# Side-chain chemistry at a minibinder interface with a DUF4920 protein

The site on this target, a DUF4920 domain-containing protein from Alteromonadaceae, poses a mixed chemical problem. Aromatic and other nonpolar side chains lie among lysines and aspartates, many of them on loops. A binder has to cover the nonpolar surface without cutting charged groups off from water or from a partner.

Target sequence: MKKLISCSIILSALISSHSFALSDTLRLSEPVVKNAISETFGQALNTSLEKVTIAELANDSSKHLGKPFQVETKIAKVCQKKGCFFIAQQDEHVLRVSFKDYGFFIPTDSSGKTVLLAGELIQKEMSQQQAAHFTDDLQTESAAIRPGIVYEIVATSVQIPLS

The binder has 66 residues and meets the site with two helices and their connecting loop.

Starting sequence: NLKAATLRILYRMQASLHAQMDEIINDFKYTNDPPTPADERDRRRFDELYAKFKIVKALIRQVEAL

The two are predicted to dock like this:
């Protein structure tokens, strides 16, 4: 059995001593840019990058491989153990977003926010064992996750609004 | 040449460590369950892999500068 291991255990204990309602929020990284309206994690956002949508990335994935882009997306779910990945969503299209080389994490209370990210698309091979594990984990929401080629965003920058 | 051969080995090590960290991260559930003793073991394993990963990245930078 594999589980995420993080400093969140220590941070969660501190939060629990201050408020019962907010005991699960973790912020393991400091923003590299912070102003009155947003926080940016990873590196400063390169706004000159090609602007794309989640739907474009999902529908025409192979054409985007290895090409840096920026995309605005809703965060559907965030990894609650460390803030180490999130699910980007536009309508029925979903893509997993990870962070280059585990260089930063986002706040675990970021679900529901619309963010701007810079990154690249990568292609992964999902094994039968991995696909079965994800299908079991997601049993209430989806058609089975099948083995084979999947695509993921590897982000270098995520700009998250404060509100 | 020796530089290129060395970098190839280091890039393979980097990729292997990254894949092992990915397996730990990708094996968790979406639910926000309280941590278990198995979660603590996974955290220690991830931290060990990450320490090695940082060393390999530093070595790659040093060799690239040669």
């Amino acid at each position: 059995m594999k589980k995420l291991i993080s400093c969140s255990i220590i941070l969660s204990a501190l939060i629990s001593s201050h408020s019962f309602a907010l005991s699960d929020t973790l912020r393991l990284s400091e923003p590299v840019v912070k102003n009155a309206i947003s926080e940016t994690f990873g590196q400063a956002l390169n706004t000159s990058l090609e602007k794309v949508t989640i739907a474009e990335l999902a529908n025409d994935s192979s054409k985007h491989l290895g090409k840096p882009f920026q995309v605005e997306t809703k965060i559907a779910k965030v990894c609650q153990k460390k803030g180490c990945f999130f699910i980007a969503q536009q309508d029925e299209h979903v893509l997993r977003v990870s962070f280059k080389d585990y260089g930063f994490f986002i706040p675990t209370d970021s679900s529901g926010k619309t963010v701007l990210l810079a990154g690249e698309l990568i292609q992964k091979e999902m094994s039968q064992q991995q696909a079965a594990h994800f299908t079991d984990d997601l049993q209430t929401e989806s058609a089975a996750i099948r083995p084979g080629i999947v695509y993921e965003i590897v982000a270098t920058s995520v700009q998250i609004p404060l509100s | 040449n020796l530089k290129a051969a060395t970098l190839r080995i280091l890039y393979r090590m980097q990729a292997s460590l990254h894949a092992q960290m990915d397996e730990i991260i990708n094996d968790f559930k979406y639910t926000n369950d309280p941590p278990t003793p198995a979660d603590e073991r996974d955290r220690r394993r991830f931290d060990e892999l990450y320490a090695k990963f940082k060393i390999v990245k530093a070595l790659i930078r040093q060799v690239e500068a040669l």

All structures and outcomes here reflect how a computational model sees the interface, and none comes from an experiment. Each round compares a variant with the parent sequence, the best design up to that point.

## Side chains facing the target's aromatic residues

Round 1 tests R44V/F46Y on helix 2. Binder R44 has no consistent partner, while F46 rests against target K82 and Y102. Predicted affinity decreases. The variant cannot be placed reliably on the target, so contacts offer no explanation, and the two substitutions cannot be judged separately.

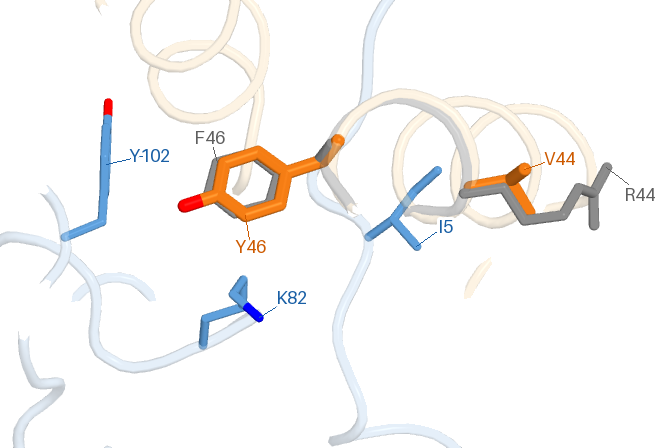
R44V/F46Y is overlaid on the parent pose near target K82 and Y102, with old side chains in gray, new ones in orange and target residues in blue. Each close-up shows one of several predicted models, with close polar atoms joined by dashes; only those that persist from model to model count as bonds in the text.

Round 2 introduces M21D/F28Y. Binder M21, on helix 1, touches target Y102, and F28, in the loop, lies against target C79 and F85. The pair is predicted to diminish binding, and the binder's position becomes uncertain. Added polarity at either nonpolar contact could be responsible.

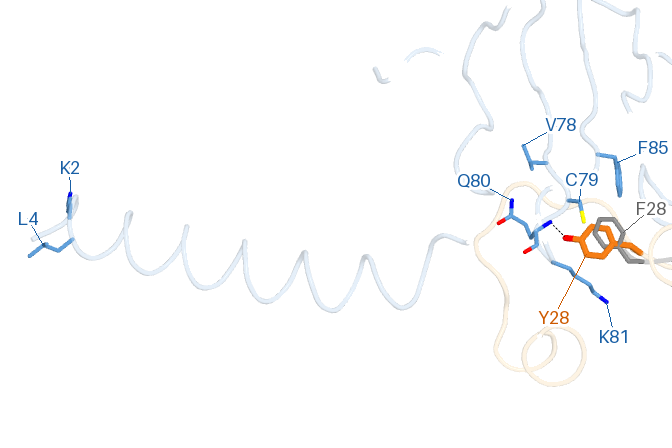
F28Y is shown with target V78, C79, Q80, K81 and F85.

In round 3, M21V/E23K shortens the methionine beside target Y102 and reverses a helix 1 charge that has no regular contact. Predicted affinity is essentially unchanged. In a shifted pose, binder V21 still touches target Y102, while binder D22 gains packing against that ring and F46 loses it. A smaller nonpolar residue appears tolerable at position 21.

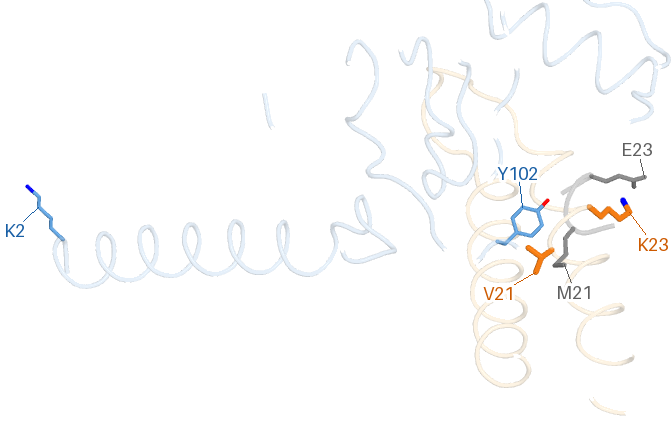
M21V/E23K is shown with target K2 and Y102.

## The loop end of helix 2

Round 4 applies E40K to a binder glutamate with no lasting target contact. Predicted binding stays level. The pose moves and K40 forms a salt bridge with target D24, while binder I24, P35 and D42 also gain contacts. An exposed ion pair may barely repay the cost of displacing water.

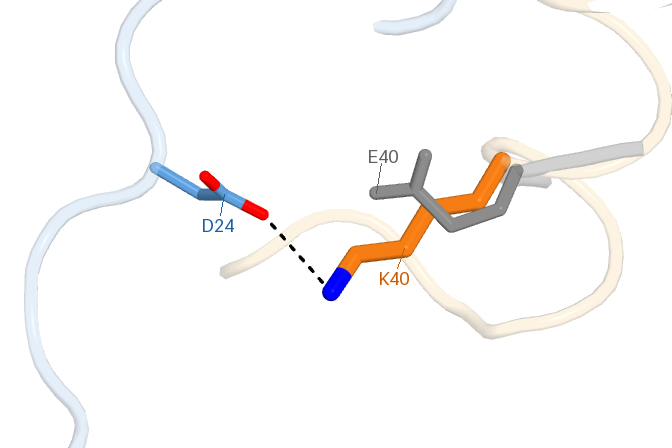
E40K is shown beside target D24, with the parent overlaid on the variant's pose.

Round 5 replaces the same unengaged glutamate through E40F. Predicted affinity again holds steady, leaving the starting design as the parent sequence. The binder shifts, F40 meets target L22, and binder Y30 and N32 add hydrogen bonds. Position 40 seems indifferent to quite different chemistries.

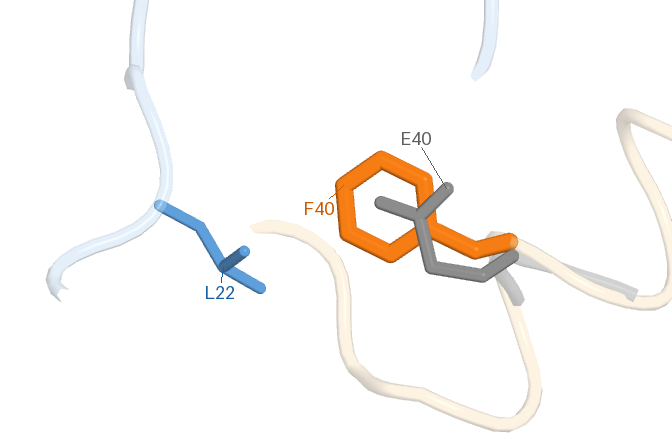
E40F is shown beside target L22, with the parent overlaid on the variant's pose.

Round 6 tests R43L, at another helix 2 position without a stable partner. The substitution is predicted to boost binding and enters the parent sequence. L43 lies against target K81 and K82 in an adjusted pose, where binder Y30 reaches target F134 and binder K57 hydrogen-bonds to the backbone of target D101. Leucine probably suits the lysines' hydrocarbon stems, while arginine may have repelled their charged tips.

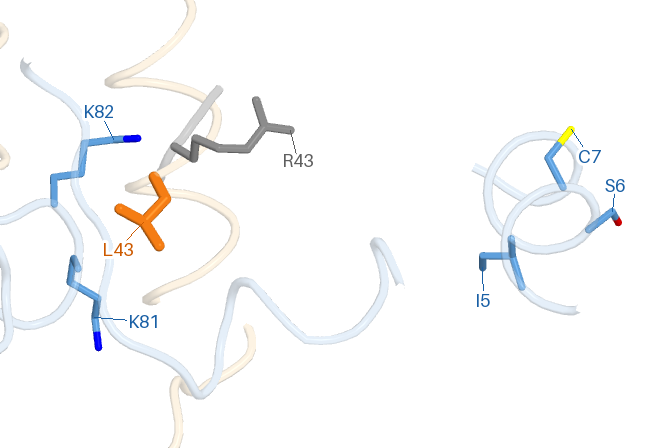
R43L is shown with target K81, K82 and neighboring residues.

## The connecting loop and helix 1

Round 7 makes K29H at a loop lysine that leans on target D137. No appreciable change in affinity is predicted, and lysine is retained. H29 touches and hydrogen-bonds to target H133, but binder Y30 leaves target F134, so gain and loss may cancel.

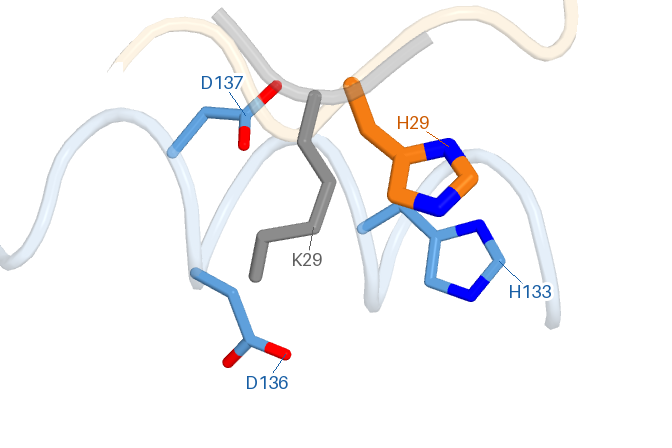
K29H is shown with target H133, D136 and D137.

Round 8 combines D22V/F28Q. Binder D22 hydrogen-bonds to target Y102 through both backbone and side chain, and binder F28 contacts target K81 and F85. Predicted affinity decreases sharply, with no dependable bound arrangement. Valine lacks a hydrogen-bonding side chain and glutamine lacks an aromatic face, and either loss could matter.

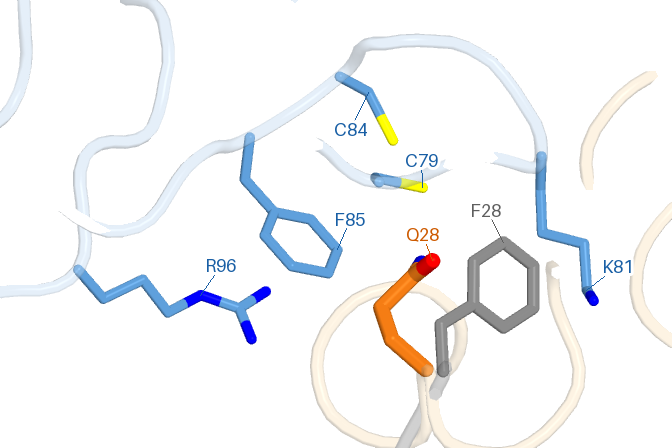
F28Q is overlaid on the parent pose among target C79, K81, C84, F85 and R96.

In round 9, H18W/D27L alters helix 1, where H18 sits against target Y102 and the D27 backbone hydrogen-bonds to target H133. Together they are predicted to diminish binding. The modelled complex is too uncertain to interpret. Tryptophan might crowd the tyrosine, but its effect is not isolated.

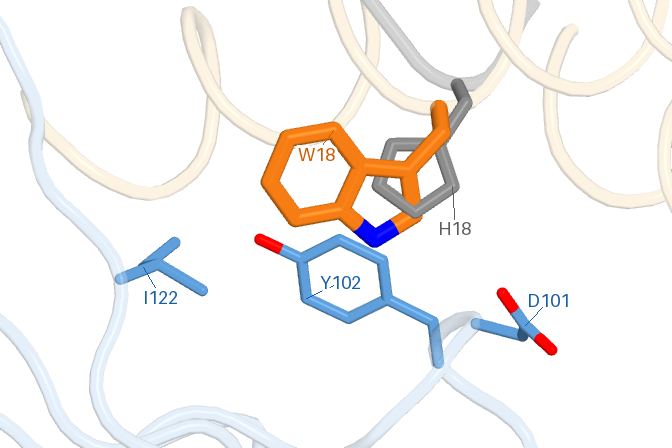
H18W is shown with target D101, Y102 and I122.

## The two helices around target Y102

Round 10 tests F46E alone, replacing the binder ring that adjoins target K82 and Y102. Predicted affinity decreases, and no clear binding geometry emerges. Although glutamate could in principle pair with the lysine, the position appears to need nonpolar surface more than a complementary charge.

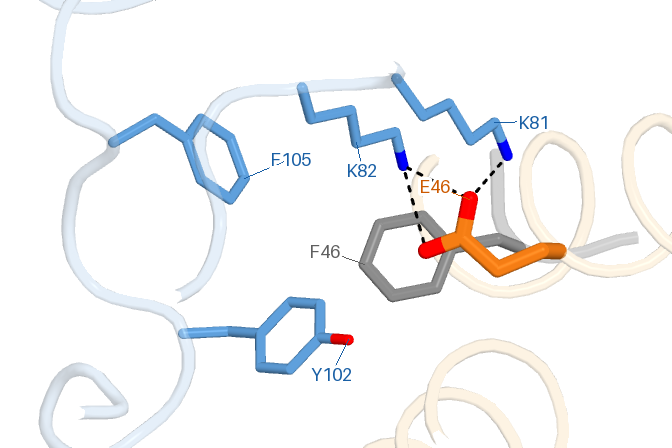
F46E is shown with target K81, K82, Y102 and F105.

Round 11 makes Y50H one turn further along helix 2, where the tyrosine contacts target Y102 and F105. A large increase in affinity is predicted, and H50 joins L43 in the parent sequence. Histidine keeps the F105 contact and hydrogen-bonds to the target Y102 backbone. Binder K57 trades its hydrogen bond with the target D101 backbone for a salt bridge, while binder D22 loses its backbone bond to target Y102. The smaller ring probably places a polar nitrogen where the target's main chain can use it.

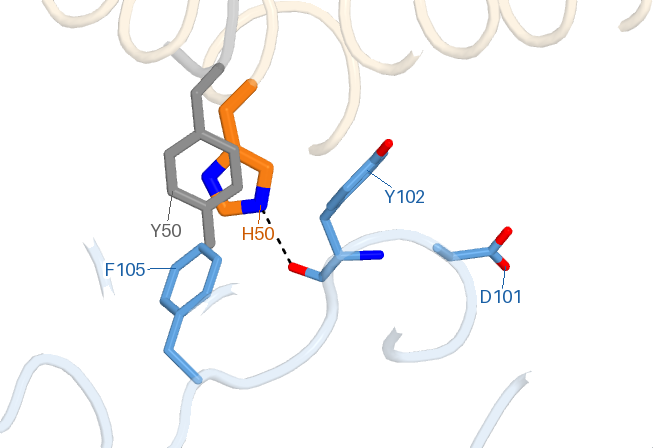
Y50H is shown with target D101, Y102 and F105.

Round 12 introduces Q14K/I25T on helix 1. Q14 has no persistent contact, whereas I25 nestles among target C84, F85 and Y102. The pair is predicted to boost binding, and both are carried forward. K14 forms a salt bridge with target D101, and T25 keeps isoleucine's neighbors while hydrogen-bonding to target Y102. Backbone hydrogen bonds also rearrange at binder D22, K29 and Y30. Either new side-chain interaction could underlie the gain.

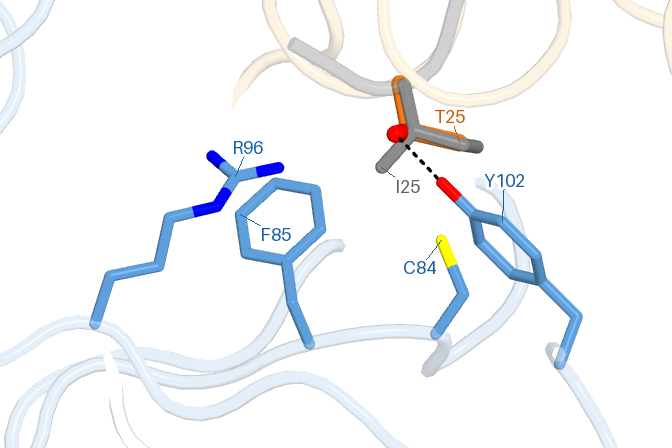
I25T is shown with target C84, F85, R96 and Y102.

Round 13 examines F46Y by itself, with the binder phenylalanine now touching target K82, Y102 and F105. The added hydroxyl is predicted to diminish binding greatly. Y46 keeps the same neighbors, but binder H50 loses target F105 and binder K57 loses its salt bridge to target D101. The space may be too tight or too nonpolar for a hydroxyl, consistent with rounds 1 and 10.

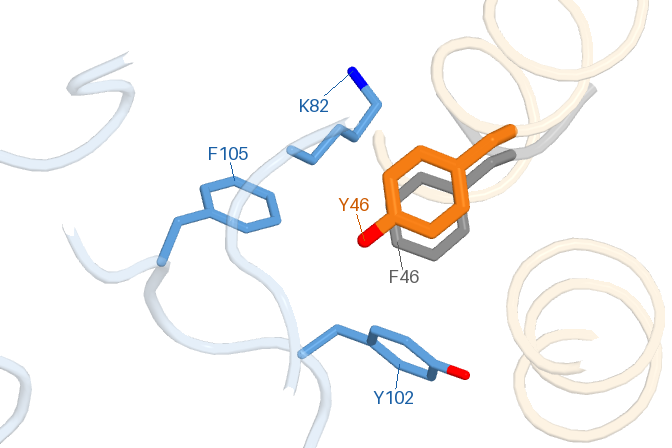
F46Y is shown with target K82, Y102 and F105.

In round 14, T25L replaces the binder threonine that touches target C84 and F85 and both touches and hydrogen-bonds to target Y102. Predicted affinity decreases, so threonine stays. Leucine preserves the packing without the hydrogen bond, and binder F28 parts from target K82, C84 and F85. The missing hydroxyl, the extra bulk or both may be the cause.

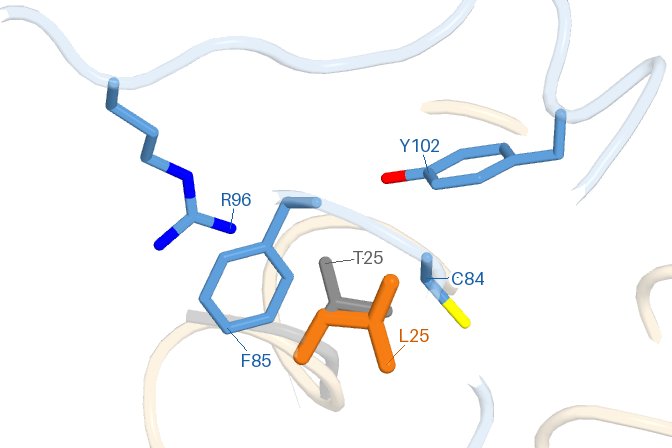
T25L is shown with target C84, F85, R96 and Y102.

## The binder loop beside the target's strands

Round 15 tests D27R/Y30L. Binder D27 only grazes target H133, while loop residue Y30 spreads across target K77, V78, F85, I87, D137 and L138. Predicted affinity increases, and the variant becomes the parent sequence. R27 remains at the fringe. L30 gives up V78 and L138, keeps the others and adds a backbone hydrogen bond to target D137. Binder T25 and F28 lose target F85, and binder K29 loses a backbone bond to target Q80. These contacts do not readily explain the gain or assign it to either substitution.

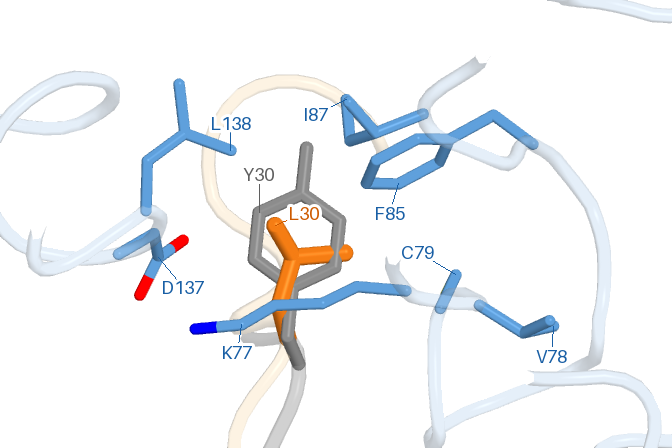
Y30L is shown with target K77, V78, F85, I87, D137 and L138.

Round 16 combines L30H/D47E, changing that loop leucine, which contacts target K77, F85, I87 and D137, and a helix 2 aspartate paired with target K82. Predicted affinity decreases steeply, and neither is kept. E47 preserves the salt bridge, while H30 retains leucine's neighbors, adds target V78 and hydrogen-bonds to target D137. The contacts reveal no clear defect, though partly burying a polar ring or lengthening the acid could be costly.

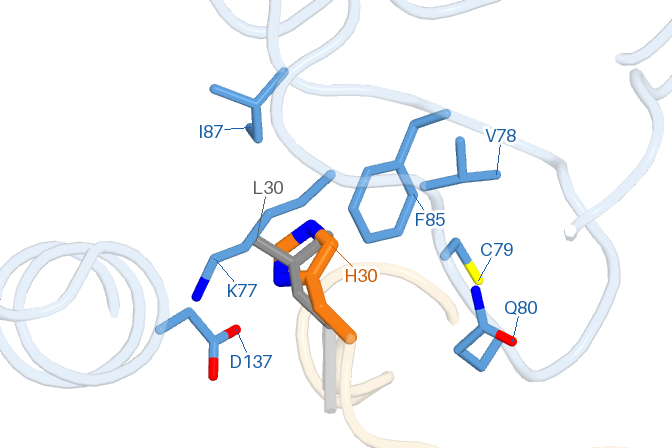
L30H is shown with target K77, V78, F85, I87 and D137.

## The interface as a whole

The best design is the round 15 variant, which carries Q14K/I25T/D27R/Y30L/R43L/Y50H and has a far higher predicted affinity than the starting design.

Final sequence: NLKAATLRILYRMKASLHAQMDEITNRFKLTNDPPTPADERDLRRFDELHAKFKIVKALIRQVEAL

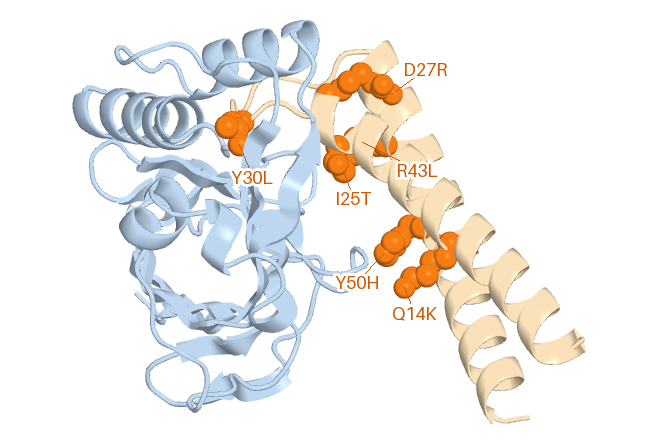
The whole final complex shows the target in pale blue and the binder in pale orange, with side chains that differ from the start as orange spheres.

The predictions favor a binder that surrounds target Y102 with both packing and hydrogen bonds. Binder H18, M21 and F46 supply packing, D22 and T25 hydrogen-bond to the tyrosine, and H50 bonds to its backbone. Single substitutions give the clearest preferences: histidine over tyrosine at position 50, phenylalanine at 46, threonine over leucine at 25, and leucine over arginine at 43.

Around this center, the favored design matches charges, with binder K14 and K57 facing target D101, and binder D39 and D47 facing target K81 and K82. Its loop presents nonpolar F28 and L30, although the evidence for both comes from paired substitutions.

The predictions argue against a hydroxyl or an acid at binder position 46 and, less directly, against more polar residues at 28 or an acid at 21. Extra contacts alone are a poor guide, since those made at positions 29 and 40 leave predicted affinity where it was.